The starting design is a helical minibinder of 90 residues, set against the L,D-transpeptidase catalytic domain of a protein from Pseudomonadota.

Target: MARIGSGSPPPDAPLAQQADLVRVYKSERRMVLLKGDVPISTYRISLGQAADAGRKQREGDEKTPEGRYEIDWRNPKSMAHLSLHISYPNPDDRRNAESNGFPPGGNIMIHGLQEAHRLWDWTDGCIAVTNTEMRDIWARVPNHTPIDIMP

Starting binder: MSEELRRKIIELVERLARLAERVPLAREVAEGMSKLSPEEVMEYDLQITKAFMKFLLKRARARGERSIARDVAGIIELLDKAIAQMRREQ

Helix 3 of the binder makes most of the contacts. Its Tyr44 lies on the target's strands, Asp45 hydrogen-bonds to a target loop at Ser78 and Met79, and Ile48, Ala51, Phe52 and Phe55 gather around target Trp122. Helix 2 and the following loop cover target Met79 and Leu113, with salt bridges around the rim.

All structures and outcomes here are computed predictions, and none is a laboratory measurement. Each design is built on and compared with the template, the best design so far. Substitutions are always in the binder.

## Design 1: positions 32 and 45

Gly32 to Glu with Asp45 to Glu sharply reduces predicted binding. Asp45 hydrogen-bonds to target Ser78 and the Met79 backbone, while glutamate, one carbon longer, makes neither bond. Glu32 only grazes the target, and binder Val29 and Leu36 lose their packing on Met79. This loop probably needs a carboxylate at just the right reach, though crowding by Glu32 may contribute.

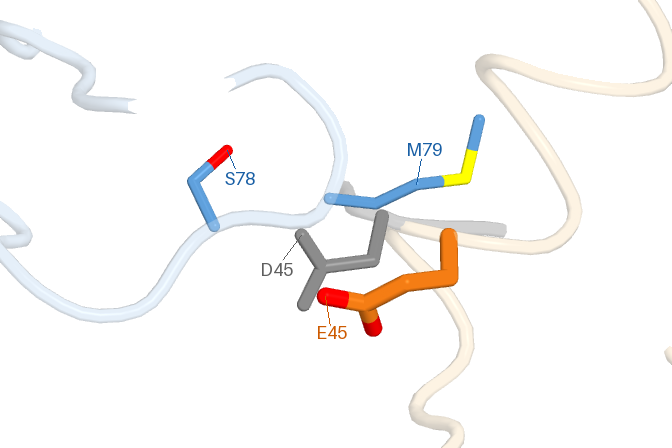
Asp45 to Glu beside target Ser78 and Met79, with the old side chain gray, the new one orange and target residues blue. Only one of the repeated predictions is pictured each time, with dashes for its possible hydrogen bonds; the discussion ignores those that don't recur across predictions.

## Design 2: positions 40 and 58

With Glu40 to Ile and Lys58 to Leu, the design is inferior by the score. Ile40 still packs on target Lys77 but cannot form the salt bridge, and Leu58 cannot replace the lysine's hydrogen bond to target Gln49. Both put hydrocarbon opposite polar partners, and either could carry the cost.

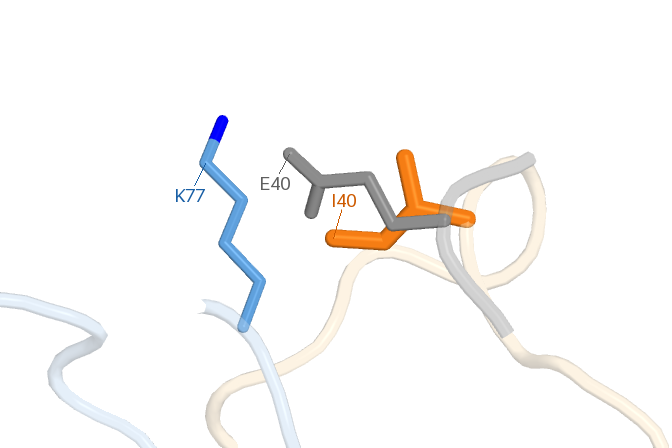
Glu40 to Ile, with target Lys77.

## Design 3: positions 43 and 48

Predicted binding is reduced by Glu43 to Gln and Ile48 to Val. Position 43 just brushes target Asn107 either way. Ile48 nestles among target Met79, Ala80, His111 and Trp122, and the shorter valine no longer reaches Ala80. Binder Tyr44 also loses its hydrogen bond to target Asn75. An underfilled pocket is the likelier explanation.

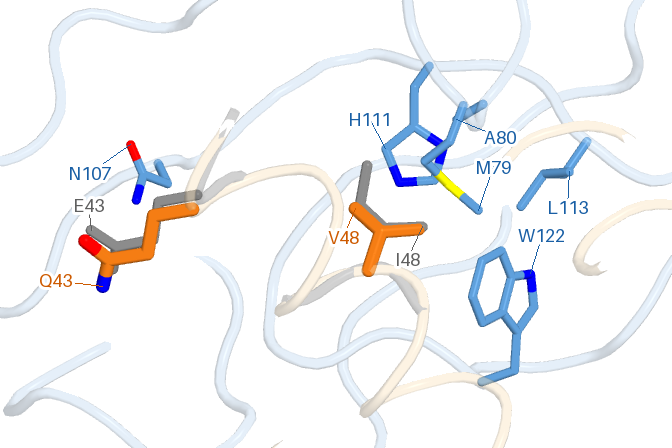
Ile48 to Val and Glu43 to Gln, with target Met79, Ala80, Asn107, His111 and Trp122.

## Design 4: positions 28 and 51

Glu28 to Gln plus Ala51 to Glu also reduces predicted binding. Gln28 removes a like-charge pairing with target Glu115, but loses the packing there too. Glu51 gains a hydrogen bond to target Gln49, gives up alanine's contact with Trp122 and brings its charge close to Glu62. One repulsion seems to be exchanged for another in a tighter spot.

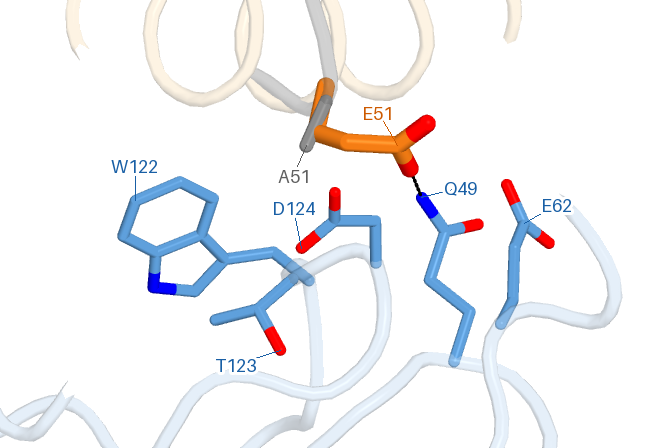
Ala51 to Glu among target Gln49, Glu62, Trp122, Thr123 and Asp124.

## Design 5: positions 24 and 51

Pro24 to His and Ala51 to Met give a design far inferior by the score. Neither residue at 24 holds a contact. Met51 keeps alanine's partners and reaches target Cys126, but binder Ile48 comes off Trp122, and the salt bridges from binder Lys54 and Arg87 break, although Lys58 gains one. Bulk at 51 may wedge helix 3 out of position.

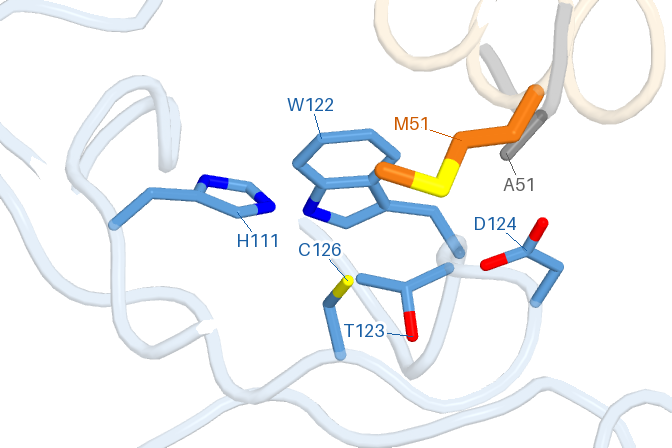
Ala51 to Met, with target His111, Trp122, Thr123, Asp124 and Cys126.

## Design 6: positions 13 and 15

After Val13 to Ala and Arg15 to Lys, predicted binding is essentially unchanged. Both sit in helix 1 and make no lasting target contact before or after. The starting design remains the template.

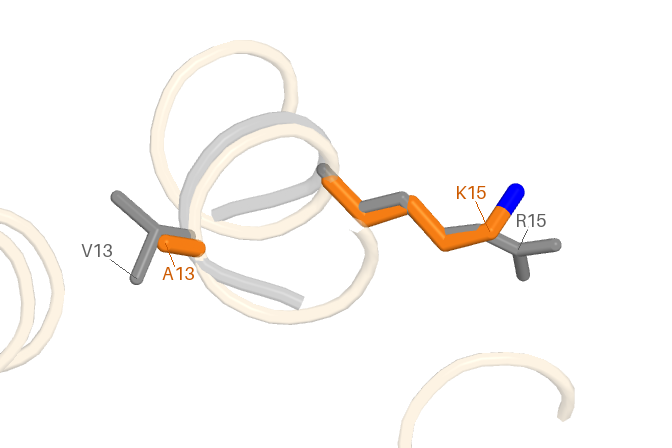
Val13 to Ala and Arg15 to Lys, with no target residue near enough to draw.

## Design 7: positions 24 and 42

Pro24 to Glu with Met42 to Arg improves predicted binding, and this becomes the template. The contacts do not explain the gain: Glu24 only skims target Arg118, Arg42 in the loop has no steady partner, and binder Val29 loses its packing on target Leu113. An effect on the binder's own fold or surface charge is possible.

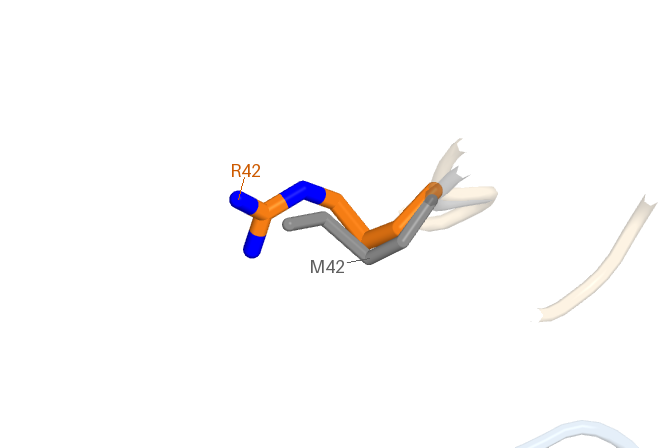
Met42 to Arg, with no target residue near enough to draw.

## Design 8: positions 35 and 36

Predicted binding is greatly reduced with Lys35 to Gln and Leu36 to Trp. Position 35, at the end of helix 2, stays marginal. Trp36 keeps leucine's contacts with target Lys77, Ser78 and Met79 and adds Arg3, while binder Glu40 loses all hold on Lys77. The large indole plausibly disturbs the way the two loops meet.

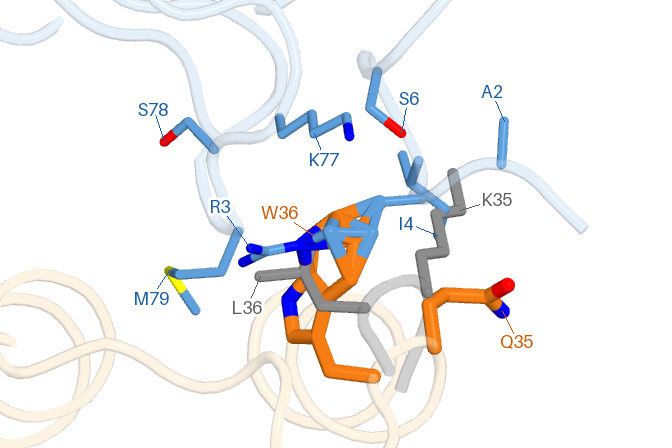
Leu36 to Trp and Lys35 to Gln, with target Arg3, Ile4, Ser6, Lys77, Ser78 and Met79.

## Design 9: positions 25 and 55

The design carrying Leu25 to Trp and Phe55 to Leu is inferior by the score. Both positions leave target Leu119 for His117 and Trp120, and Leu55 stays on Trp122. Binder Ala51 loses contact with target Asp124. Moving the aromatic bulk from helix 3 to helix 2 apparently suits this tryptophan-rich loop less well.

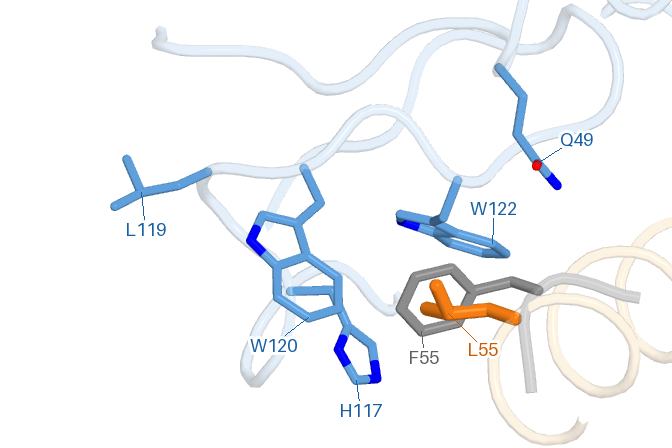
Phe55 to Leu, with target His117, Leu119, Trp120 and Trp122.

## Design 10: positions 24 and 40

Glu24 to Asp and Glu40 to Gln leave predicted binding about the same, so the template stays. Asp24 drops the faint contact with target Arg118, and Gln40 packs on Lys77 without a salt bridge. That bridge therefore looks dispensable, which shifts suspicion in design 2 toward Leu58 or the shape and greasiness of Ile40.

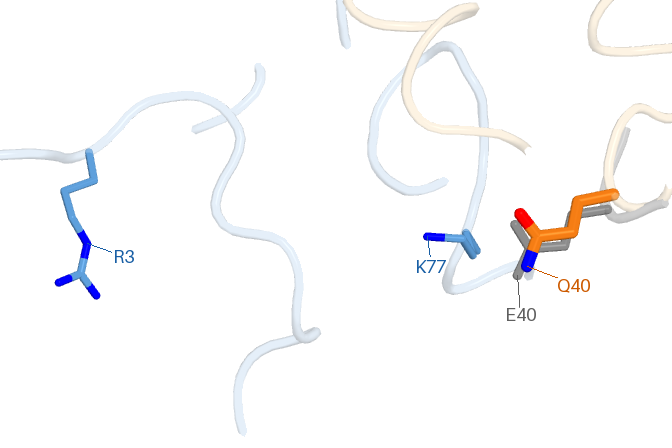
Glu40 to Gln, with target Arg3 and Lys77.

## Design 11: positions 48 and 54

Ile48 to Tyr together with Lys54 to His reduces predicted binding substantially. Tyr48 extends to target Met109 and Cys126 but abandons Trp122, suggesting that the ring cannot sit where isoleucine does. His54, shorter and mostly neutral, loses the salt bridge to target Glu62. The two effects cannot be separated.

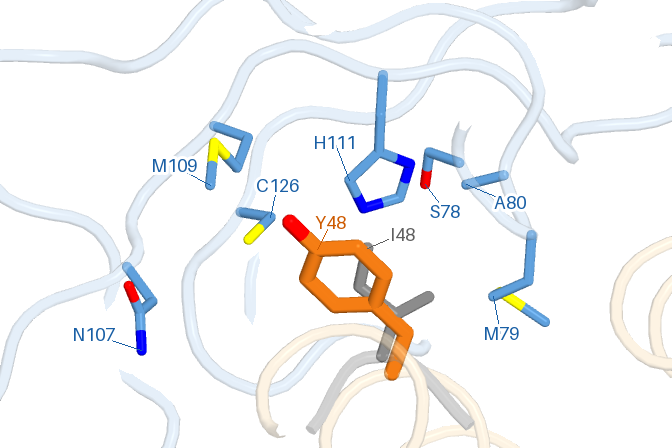
Ile48 to Tyr, with target Met79, Ala80, Met109, His111 and Cys126.

## Design 12: positions 44 and 51

With Tyr44 to Glu and Ala51 to Gly, the design is superior by the score and becomes the template. Tyr44 spreads over target Trp73, Asn107 and Met109 and hydrogen-bonds only to Asn75. Glu44 gives up Trp73 and Asn107 but bonds to Asn75, Ser78 and Ser83, whose amide and hydroxyls suit a carboxylate.

Gly51 sheds alanine's packing, and its backbone hydrogen-bonds to target Gln49. Binder Gln47 now packs on Asn107, and Lys54 adds a salt bridge to Asp124. Helix 3 may be settling closer, though neither substitution can take sole credit.

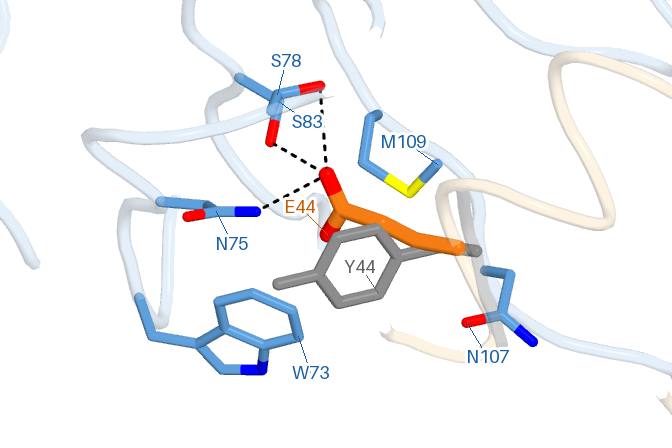
Tyr44 to Glu among target Trp73, Asn75, Ser78, Ser83, Asn107 and Met109.

## Design 13: positions 43 and 58

Predicted binding is reduced by Glu43 to Val and Lys58 to His. In this template Glu43 hydrogen-bonds to target Asn107, and Lys58 engages both Gln49 and Glu62. The replacements keep none of these bonds, and binder Glu44 loses its bonds to Asn75 and Ser78. A new bond from binder Gln47 to Asn107 apparently does not compensate.

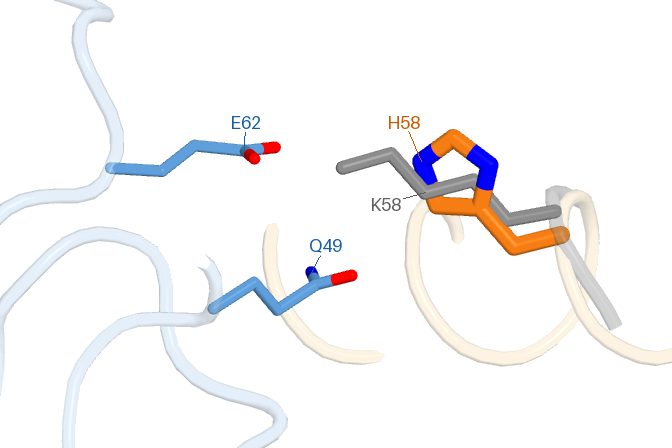
Lys58 to His, with target Gln49 and Glu62.

## Design 14: positions 45 and 48

Asp45 to Thr and Ile48 to Phe make the design much inferior by the score. Thr45 packs on target Met79 without the hydrogen bond to its backbone. Phe48 keeps isoleucine's partners and adds Leu113, yet binder Leu25, Glu28 and Glu40 each lose a contact. The missing bond, an overfilled pocket or both could be unseating the binder.

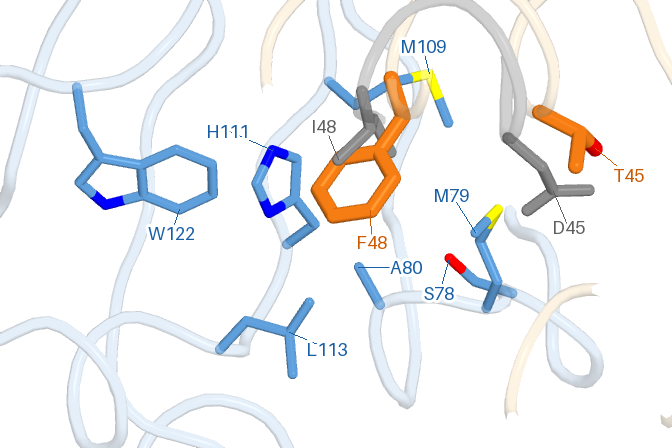
Ile48 to Phe and Asp45 to Thr, with target Ser78, Met79, Ala80, His111, Leu113 and Trp122.

## Design 15: positions 54 and 58

Lys54 to Arg and Lys58 to Arg leave predicted binding effectively unchanged, and the lysines are kept. Both arginines form salt bridges with target Glu62, and Arg58 retains the bond to Gln49, although Arg54 loses Asp124. Either long, positive side chain seems to serve this acidic edge.

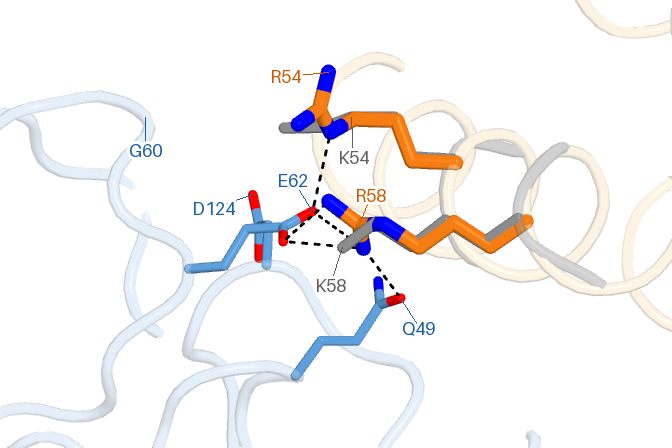
Lys54 to Arg and Lys58 to Arg, with target Gln49, Glu62 and Asp124.

## Design 16: positions 44 and 47

Glu44 to Asn with Gln47 to Met is inferior by the score. Met47 packs on target Asn107 as glutamine does. Asn44, shorter and uncharged, rests on Asn107 and Met109 and loses the hydrogen bonds to Asn75, Ser78 and Ser83. That lost network is the probable cause.

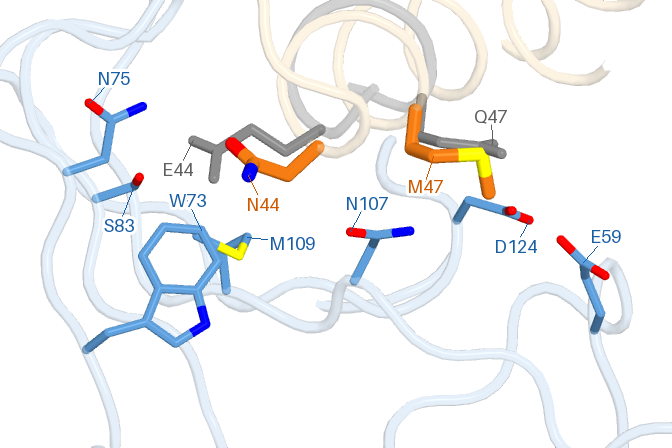
Glu44 to Asn and Gln47 to Met, with target Asn75, Ser83, Asn107 and Met109.

## Design 17: positions 45 and 52

With Asp45 to Phe and Phe52 to Leu, predicted binding is severely reduced. The binder can no longer be placed reliably, so the new contacts are unknown. Phenylalanine cannot supply aspartate's hydrogen bond to the target Met79 backbone, and leucine removes the ring that lies on His117 and Trp122. Either loss might be enough.

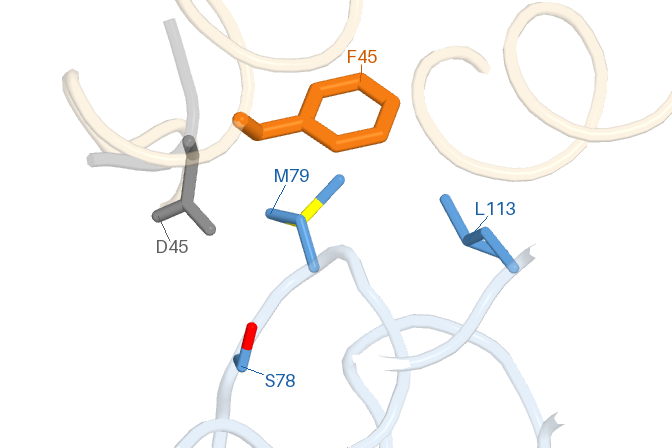
Asp45 to Phe, with target Ser78, Met79 and Leu113.

## Design 18: positions 33 and 43

Met33 to Gln and Glu43 to Asn reduce predicted binding drastically, again leaving the binder's placement uncertain. In the template, Met33 in helix 2 packs on target Met79, and Glu43 bonds to Asn107. Valine at 43 still allows a defined complex in design 13, so the polar Gln33 is the stronger suspect.

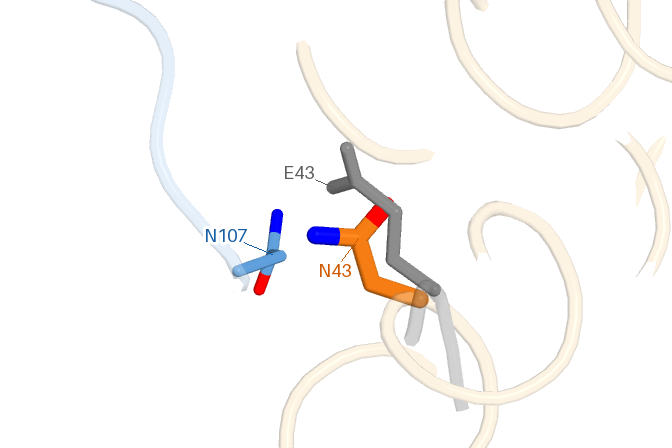
Glu43 to Asn, with target Asn107.

## What the target wants

The best overall is design 12, far superior to the start by the score and with a confidently predicted interface. It carries Pro24 to Glu, Met42 to Arg, Tyr44 to Glu and Ala51 to Gly. In this complex, Arg42 packs on target Asn75.

Final binder: MSEELRRKIIELVERLARLAERVELAREVAEGMSKLSPEEVREEDLQITKGFMKFLLKRARARGERSIARDVAGIIELLDKAIAQMRREQ

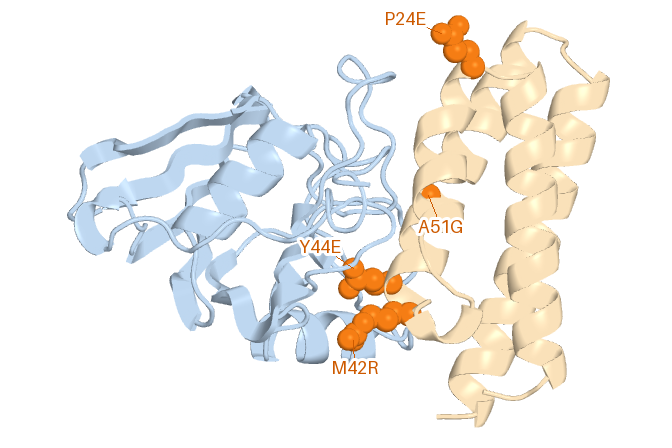
The final complex, with the target pale blue, the binder pale orange and side chains that differ from the start as orange spheres.

Because every substitution comes paired, preferences at single positions are inferences. The predictions favor a helix 3 with two well-placed carboxylates: Glu44 for target Asn75, Ser78 and Ser83, and Asp45 for the Met79 backbone. They favor isoleucine at 48 between target Met79, His111 and Trp122, minimal bulk at 51, and aromatic rings at 52 and 55 against Trp122. Binder Val29, Met33 and Leu36 give target Met79 a hydrophobic cover. At the rim, long positive side chains at 54 and 58 suit target Glu62, and Glu43 pairs with Asn107, while position 40 tolerates losing its charge.

The predictions argue against replacing Asp45, shrinking or enlarging Ile48, putting bulk at 36 or 51, adding negative charge near target Glu62, and making position 33 polar. Larger side chains often touch more of this target, but the designs that carry them fare worse in prediction than those with a close fit and matched polar groups.